An arginine projects from a strand of the Sorangium pyrrolo-quinoline quinone repeat domain-containing protein, placing a positive charge beside a largely nonpolar patch. This surface and its neighbouring loops were the target of a series of antibody Fv variants.

Target sequence: MSEYRTTAAAPVLVAAFLGQIFGIDPVTGRVLWEHKQDGAGITSTALLITPAAIYAAALSSVTCLRYPTGELLWEVKTATHGRATLVLEGDRLFVAKQGEVECFSITGQHLWHNRFKGKGMGPVALGVPGNVAQADDKD

Starting Fv: VH: QVQLVQSGAEVKKPGASVKVSCKASGYDFTFSAMHWVRQAPGQGLEWMGWIFPALNITNYAQKVQGRVTMTADTSTSTAYMDLRSLRSDDTAVYYCARQEPPKGMSVWGQGTTVTVSS VL: DIVMTQTPLSLSVTPGQPASISCKSSQSLENDLGINFFNWYLQKPGQPPQLLIYEGSKRFSGVPDRFSGSGSGTDFTLKISRVEAEDVGIYYCMQSREDPYTFGQGTKVEIK

A model of the two together, with the target as the first chain:
């Protein structure tokens, strides 16, 4: 008989690819829930997970699900398409794609968009002191 | 139906503290910002700050920074505003208000009168 | 802080006549997508404020269509096409573009 644990329940493992987001039991590997993002494409999905929320960015969308249940809280289109870098700081979610940065409130309201006109395109690193996300660079 | 019900009126002396409660019902309390706004007698509205319960994020107006603490109890869907070191110019009606994005403060509590006098 | 300036501060209106309230901000409230972070509220006598207009021009649910908001950037206008007795109160504009959120000083609307 396995040793019984009396501490808090194990966390839900989140996996995301091709616009699909899965909650997984980390002990058994069973899928607990699934969400399909609008605006998904073939780009990799960026994830940012807090104790209360999952933020996922696909080709042309950003989605917020409740952690750990996977309940959809909001989903919005991004103005820019592409592979994303995510930073959450305070009440703001920064989503950067192809040399542009968009800012959303943590409730999905679009706050601003900087296109950096004339500065080129490509993966974006984002950060503030103590909170830096590197660009996903595959070659 | 969305409702915000606040605690009753308070009379305080300068230097004391007050804690106003705001019980929410009818919406997702944890994933909505709760604002606090006060109104001194015969005057306009003054924003004090907000709390986002799900992420335990607070944002306070600079004028009250250091004297205010906003908290939330998600198990009872109740927000609290604690104002310390009270002064006579803190005499006001204190409102809680729920923000419904992309809208402003769409639902308001009934207000709590706080009177600070010697 | 963004300063919000309302004009007039007081307005006395014959029932059934139009009313217009102006609000100017010290900085643009419009983002790069054309969204205005601007609201109108009404505080009826003895009541908390109630939301009328958000994003400068969108009526909140249940608000009669005699209320309309217009403007962008730094200049916003609330119009009441035909003032009714229930419209009496103090009207406040508010910006939510940046912290701290700030209100105009209010416009008191009365019936003559």
């Amino acid at each position: 008989m396995s040793e019984y644990r009396t501490t808090a329940a194990a966390p839900v493992l989140v996996a995301a690819f091709l616009g699909q987001i899965f909650g997984i039991d980390p002990v058994t590997g069973r899928v607990l829930w699934e969400h399909k993002q609008d605006g998904a494409g073939i780009t990799s999905t960026a994830l940012l997970i807090t104790p209360a929320a999952i933020y996922a960015a696909a080709l042309s969308s950003v989605t917020c699900l409740r952690y750990p249940t996977g309940e959809l809280l909001w989903e919005v289109k991004t103005a820019t398409h592409g592979r994303a870098t995510l930073v959450l700081e305070g009440d703001r979610l920064f989503v950067a794609k192809q040399g542009e940065v968009e800012c959303f409130s943590i409730t999905g309201q679009h706050l601003w968009h900087n296109r950096f006109k004339g500065k080129g395109m490509g993966p974006v690193a984002l950060g503030v002191p103590g909170n830096v996300a590197q660009a996903d660079d595959k070659d | 139906q969305v409702q915000l019900v606040q605690s009753g009126a308070e009379v305080k002396k300068p230097g004391a503290s007050v804690k106003v409660s705001c019980k929410a019902s009818g919406y997702d309390f944890t994933f909505s910002a709760m604002h606090w706004v006060r109104q001194a007698p015969g005057q306009g509205l003054e924003w004090m700050g907000w709390i986002f319960p799900a992420l335990n994020i607070t944002n306070y107006a600079q004028k009250v920074q250091g004297r205010v603490t906003m908290t939330a109890d998600t198990s009872t869907s109740t927000a609290y505003m604690d104002l310390r070191s009270l002064r006579s110019d803190d005499t006001a009606v204190y409102y809680c208000a729920r923000q419904e994005p992309p809208k402003g403060m769409s639902v308001w509590g009934q207000g709590t009168t706080v009177t600070v006098s010697s | 802080d963004i300063v919000m300036t309302q004009t007039p501060l007081s307005l006395s209106v014959t029932p059934g006549q139009p009313a217009s309230i102006s609000c100017k901000s010290s900085q643009s409230l419009e983002n790069d997508l054309g969204i205005n972070f601007f609201n109108w509220y009404l505080q009826k006598p003895g009541q908390p404020p109630q939301l009328l207009i958000y994003e400068g021009s969108k009526r909140f649910s249940g608000v009669p269509d005699r209320f309309s908001g217009s403007g962008s950037g730094t200049d916003f206008t609330l119009k009441i096409s035909r003032v009714e007795a229930e419209d009496v109160g103090i009207y406040y504009c508010m910006q939510s573009r940046e912290d701290p959120y700030t209100f105009g000083q209010g416009t008191k609307v009365e019936i003559k």

Every structure here was computed, and every verdict rests on a prediction about the interface, not on a measured affinity. Binder residues are marked heavy or light and numbered sequentially along each chain, not by an antibody convention.

In the starting model, heavy D28 and T30 of CDR-H1 met that arginine, target R66, with a salt bridge and a hydrogen bond, while heavy F31 lay on target A53, C64 and L73. CDR-H2 covered the target loops bearing G90, D91, I106 and T107, and CDR-L1 followed target H110 through H113. Each candidate was compared with its parent sequence, the best design up to that point.

Heavy A33F, in CDR-H1, was predicted to be strongly beneficial. The alanine had made no lasting contact, whereas the phenylalanine reached target D91, I106 and T107, and nearby heavy F31 gained contact with target T107. The ring probably filled space that a methyl group had left empty. This candidate became the parent sequence.

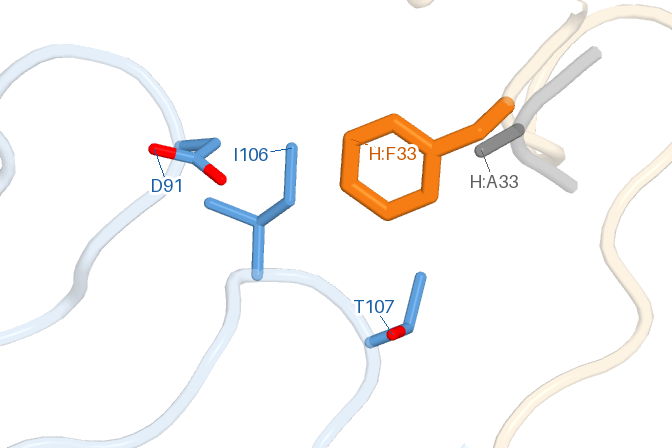
Heavy A33F, with the old side chain in gray, the new one in orange, and target D91, I106 and T107 in blue. Dashes in these pictures mark polar contacts in a single prediction; the text follows the consensus of the predictions, so the two can differ.

With heavy F31S, predicted binding was greatly reduced. The phenylalanine had spanned target A53, C64, L73 and T107, and with serine the Fv could not be placed reliably. A small hydroxyl side chain presumably left this mostly nonpolar patch uncovered. The mutation was dropped.

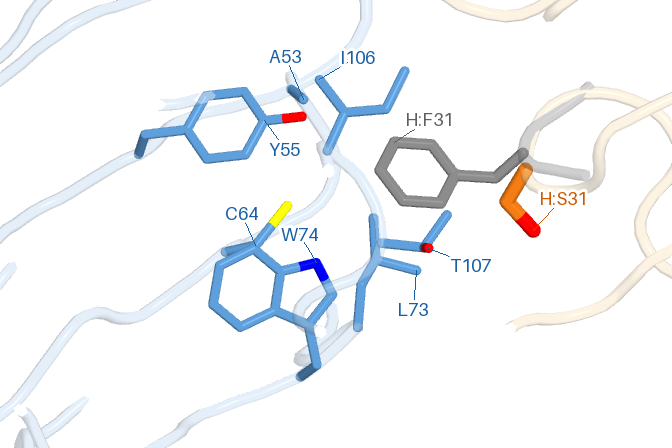
Heavy F31S laid onto the parent's pose, with target A53, C64, L73 and T107.

Heavy F31N was also predicted to be very harmful, and the parent sequence stayed. No dependable arrangement of the complex emerged. Asparagine is larger than serine, but its amide needs hydrogen-bond partners and was probably a poor substitute for a ring against target A53, C64 and L73.

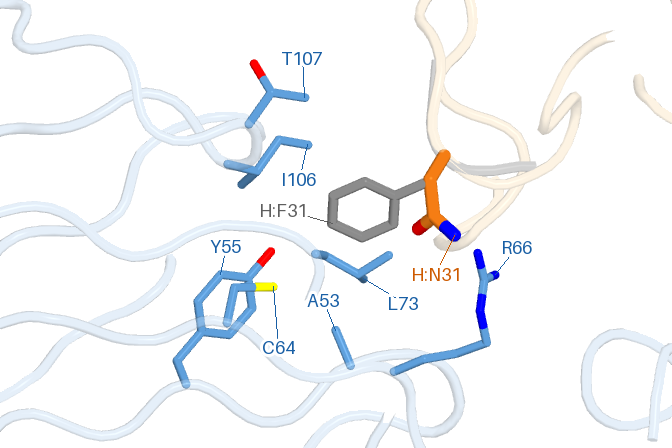
Heavy F31N laid onto the parent's pose, with target A53, C64, R66 and L73.

Heavy I57L/P102G improved predicted binding. In CDR-H2, the leucine kept the isoleucine's contact with target G90 and extended to D91. In CDR-H3, the proline had rested against target Q109, which the glycine only grazed. Branching farther from the backbone may have suited the target loop, or glycine may have relaxed CDR-H3, but neither mutation was tested alone. Both were carried forward.

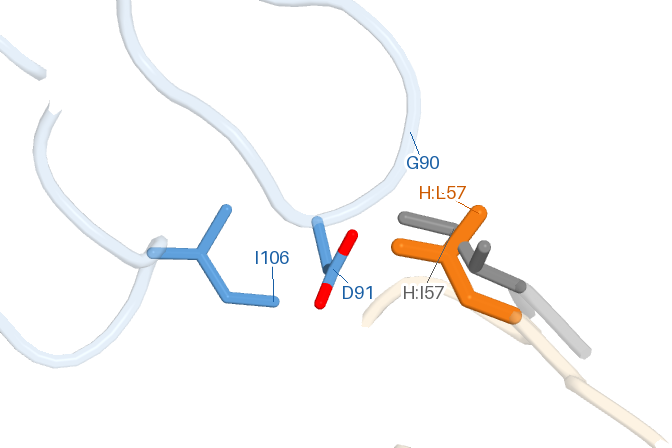
Heavy I57L beside target G90, D91 and I106.

The candidate combining heavy F31L/light F37Q was much less likely to bind, by the model, and was set aside. It lost the heavy-chain ring on the patch around target L73 and the CDR-L1 ring against target Q109 and L111. Its placement was too uncertain to describe new contacts, and either loss could have been responsible.

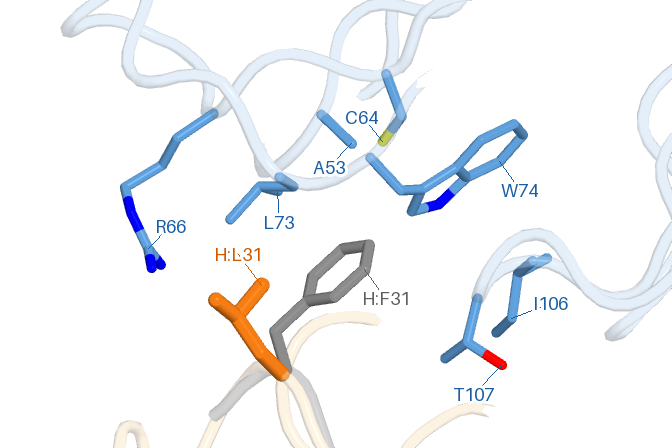
Heavy F31L laid onto the parent's pose, with target A53, C64, L73 and T107.

Heavy F31M was predicted to be strongly deleterious and was not retained. Methionine still touched target L73 but gave up A53, C64 and T107, while heavy L55 lost its contacts with target T50 and I106. Hydrophobicity alone thus seemed insufficient at heavy position 31, where a flexible chain could not reproduce the broad face of a ring.

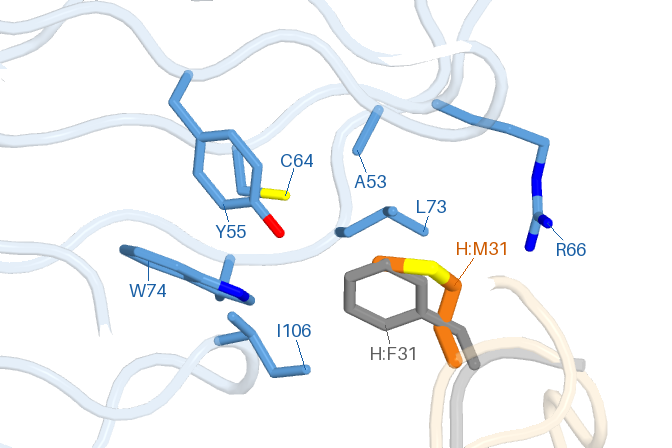
Heavy F31M among target A53, C64, L73 and I106.

Heavy L55F, in CDR-H2, was predicted to be helpful. Leucine had lain against target T50 and I106. Phenylalanine kept target I106 and exchanged T50 for A52, A53 and Y55. The larger ring plausibly extended the nonpolar packing next to heavy F31, which also touched target A53. The mutation joined the parent sequence.

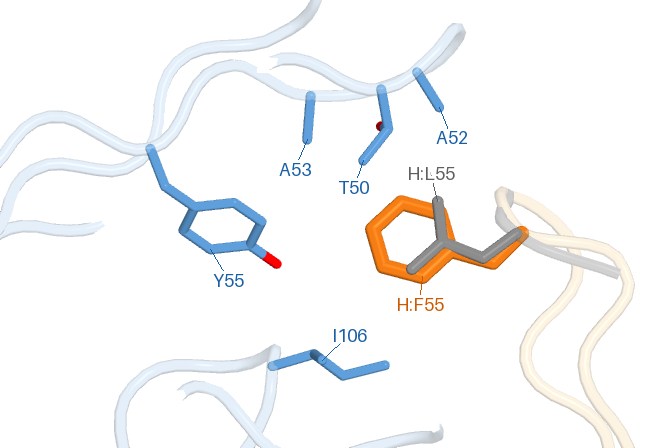
Heavy L55F with target T50, A52, A53, Y55 and I106.

For heavy P101L/light D32S, predicted binding was sharply reduced, and neither mutation was kept. The CDR-H3 proline had only brushed target T107 and Q109, but the CDR-L1 aspartate had lain against target W112 and H113 and hydrogen-bonded to the H113 backbone. The candidate had no trustworthy bound geometry. Serine may have been too short for that bond, or removing proline may have reshaped CDR-H3.

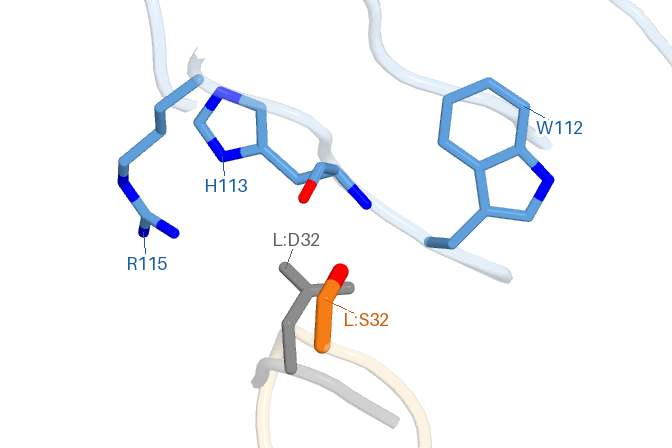
Light D32S laid onto the parent's pose, with target W112, H113 and R115.

Heavy F33P made the Fv far less likely to bind, by the model. Proline retained target T107 but lost D91 and I106. Neighbouring contacts also shifted: heavy T30 lost its hydrogen bond to target R66, and heavy F31 traded target C64 and T107 for A52 and R66. The ring, which stayed in the parent sequence, may therefore have helped seat CDR-H1 as well as fill space.

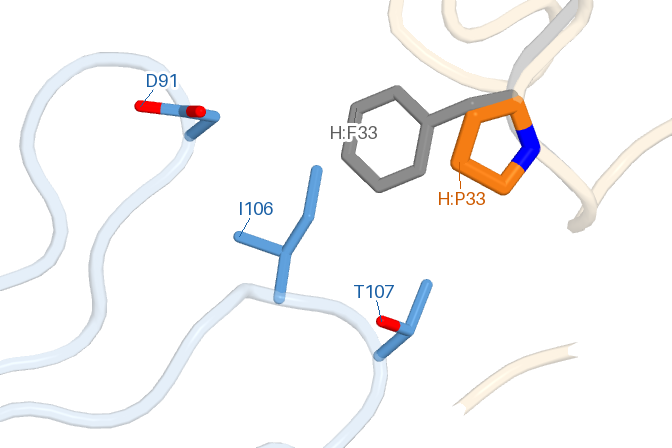
Heavy F33P facing target D91, I106 and T107.

Heavy D28S was predicted to be highly deleterious and was discarded. It removed the carboxylate that had formed a salt bridge with target R66, and the model no longer settled on a binding mode. Serine can form hydrogen bonds but is shorter and uncharged, which suggests that the charge pair helped anchor the loop.

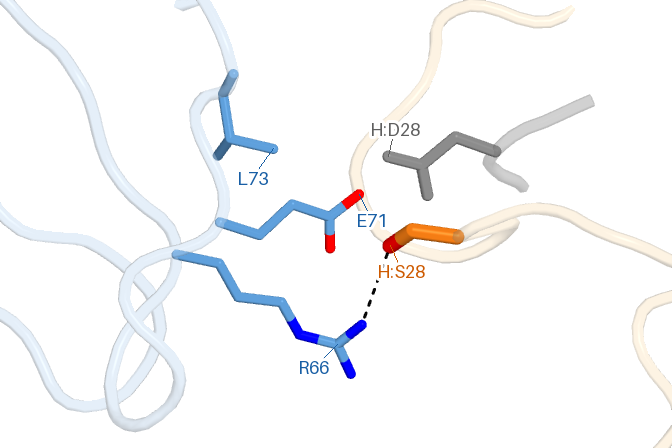
Heavy D28S laid onto the parent's pose, with target R66, E71 and L73.

Heavy F33I/G102K greatly reduced predicted binding, leaving the parent sequence in place. Isoleucine made no persistent contact where the ring had met target D91, I106 and T107, although lysine lay more fully against target Q109 than glycine had. The contacts of heavy T30 and F31 shifted just as they had with heavy F33P. That resemblance points to the missing ring, though a cost from the lysine cannot be excluded.

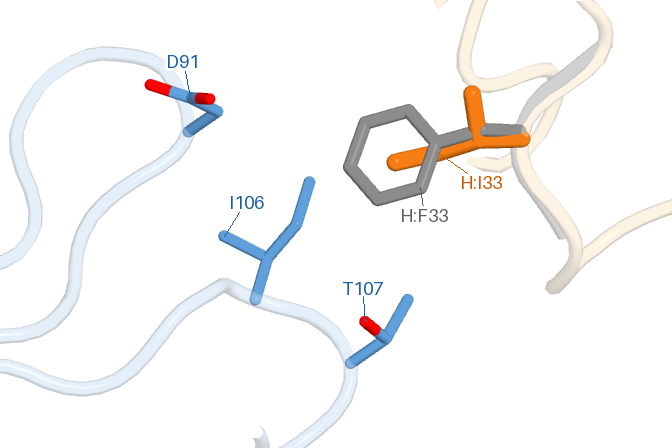
Heavy F33I facing target D91, I106 and T107.

The pair heavy F33H/F52L was predicted to be very harmful and was not adopted. Histidine hydrogen-bonded to target D91 but lost the phenylalanine's packing, while the CDR-H2 leucine still touched target I106 and T107. Elsewhere, heavy F55 lost target Y55 and light F37 gained target Q109. The new polar bond apparently did not repay the lost nonpolar surface, although the smaller leucine may have shared the cost.

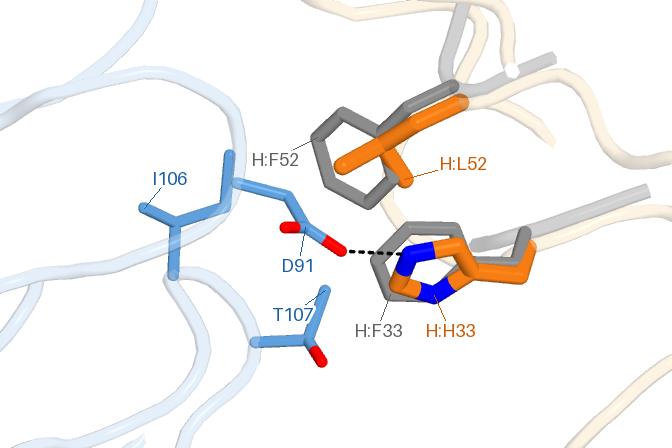
Heavy F33H/F52L with target D91, I106 and T107.

Light R97S, in CDR-L3, was predicted to be neutral. The arginine had only skimmed target L111, and serine made no consistent contact. This position seemed peripheral, with little to lose from a shorter, uncharged side chain. The parent sequence kept its arginine.

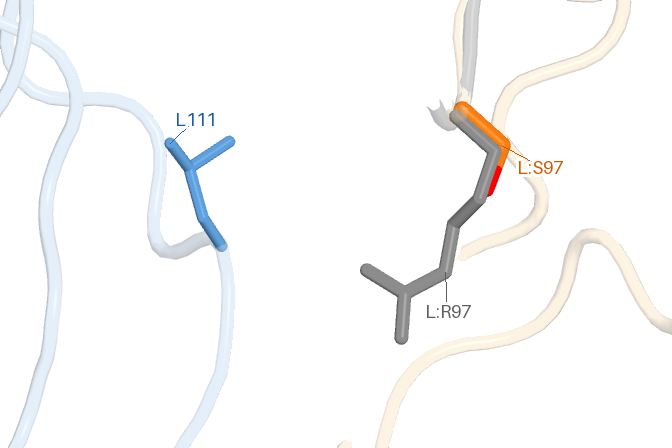
Light R97S near target L111.

Heavy T30D left predicted binding essentially unchanged and was not carried forward. Threonine's hydrogen bond to target R66 gave way to a glancing contact from aspartate, and heavy F31 exchanged target T107 for A52. The hydrogen bond may have been dispensable, or attraction between the new charge and the arginine may have offset its loss.

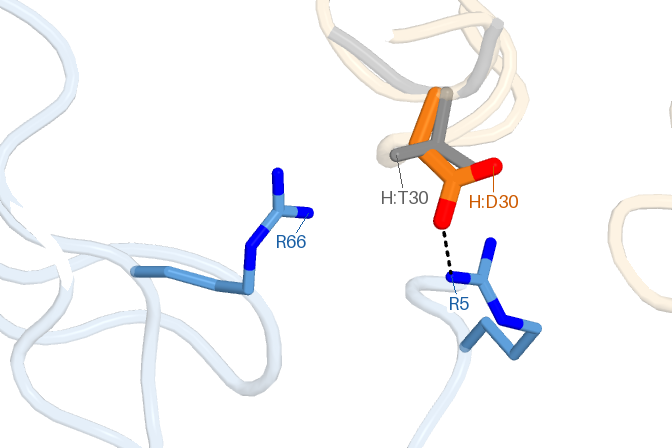
Heavy T30D with target R5 and R66.

With heavy F31I/light D32Y, binding was much less likely, by the model, and the parent sequence stood. The mutations removed the ring over target A53, C64, L73 and T107, along with the carboxylate bonded to the target H113 backbone. No reliable complex was obtained. Isoleucine may have covered the patch poorly and tyrosine may have been too bulky, but their effects could not be separated.

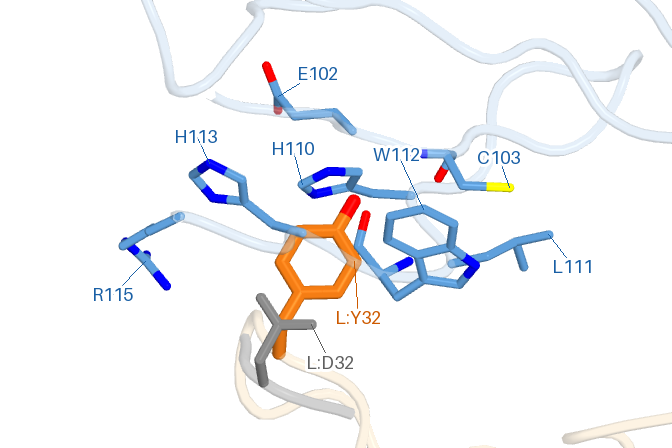
Light D32Y laid onto the parent's pose, with target H110, L111, W112, H113 and R115.

The best design overall carried heavy A33F/L55F/I57L/P102G with the light chain unchanged. Its interface was modelled with confidence, and its predicted binding was greatly improved over the start.

Final Fv: VH: QVQLVQSGAEVKKPGASVKVSCKASGYDFTFSFMHWVRQAPGQGLEWMGWIFPAFNLTNYAQKVQGRVTMTADTSTSTAYMDLRSLRSDDTAVYYCARQEPGKGMSVWGQGTTVTVSS VL: DIVMTQTPLSLSVTPGQPASISCKSSQSLENDLGINFFNWYLQKPGQPPQLLIYEGSKRFSGVPDRFSGSGSGTDFTLKISRVEAEDVGIYYCMQSREDPYTFGQGTKVEIK

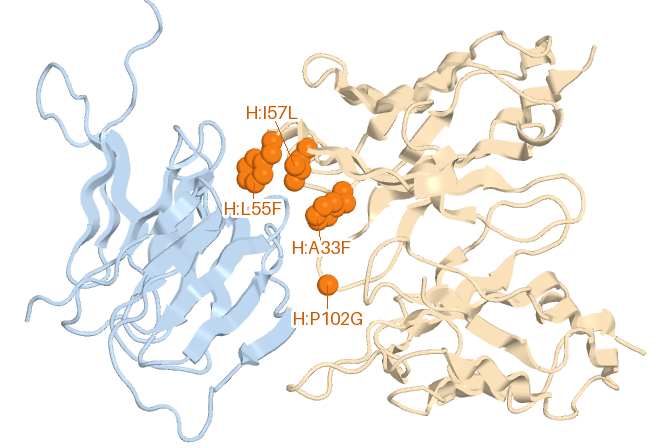
The whole final complex, with the target in pale blue, the binder in pale orange, and the side chains that differ from the start as orange spheres.

Against this target, the predictions favored a cluster of heavy-chain aromatic rings with a charge pair beside it. Heavy F31 covered target A53, C64, L73 and T107, heavy F33 met target D91, I106 and T107, and heavy F55 linked target I106 to A52, A53 and Y55. Heavy D28 supplied the acidic partner for target R66. Heavy W50 and F52 added packing on the target loops, though neither was varied alone, and heavy L57 and G102 were favored as a pair.

On the light chain, the favored design kept polar N31 and D32 bonded to the backbone of target L111 and H113, with nonpolar light L33 and F37 against target H110 and L111. Their individual importance remained uncertain. Light R97S and heavy T30D were predicted to be harmless but offered no gain. Above all, the predictions argued against removing the acid at heavy 28, or replacing the phenylalanines at heavy 31 and 33 with small, polar or aliphatic side chains.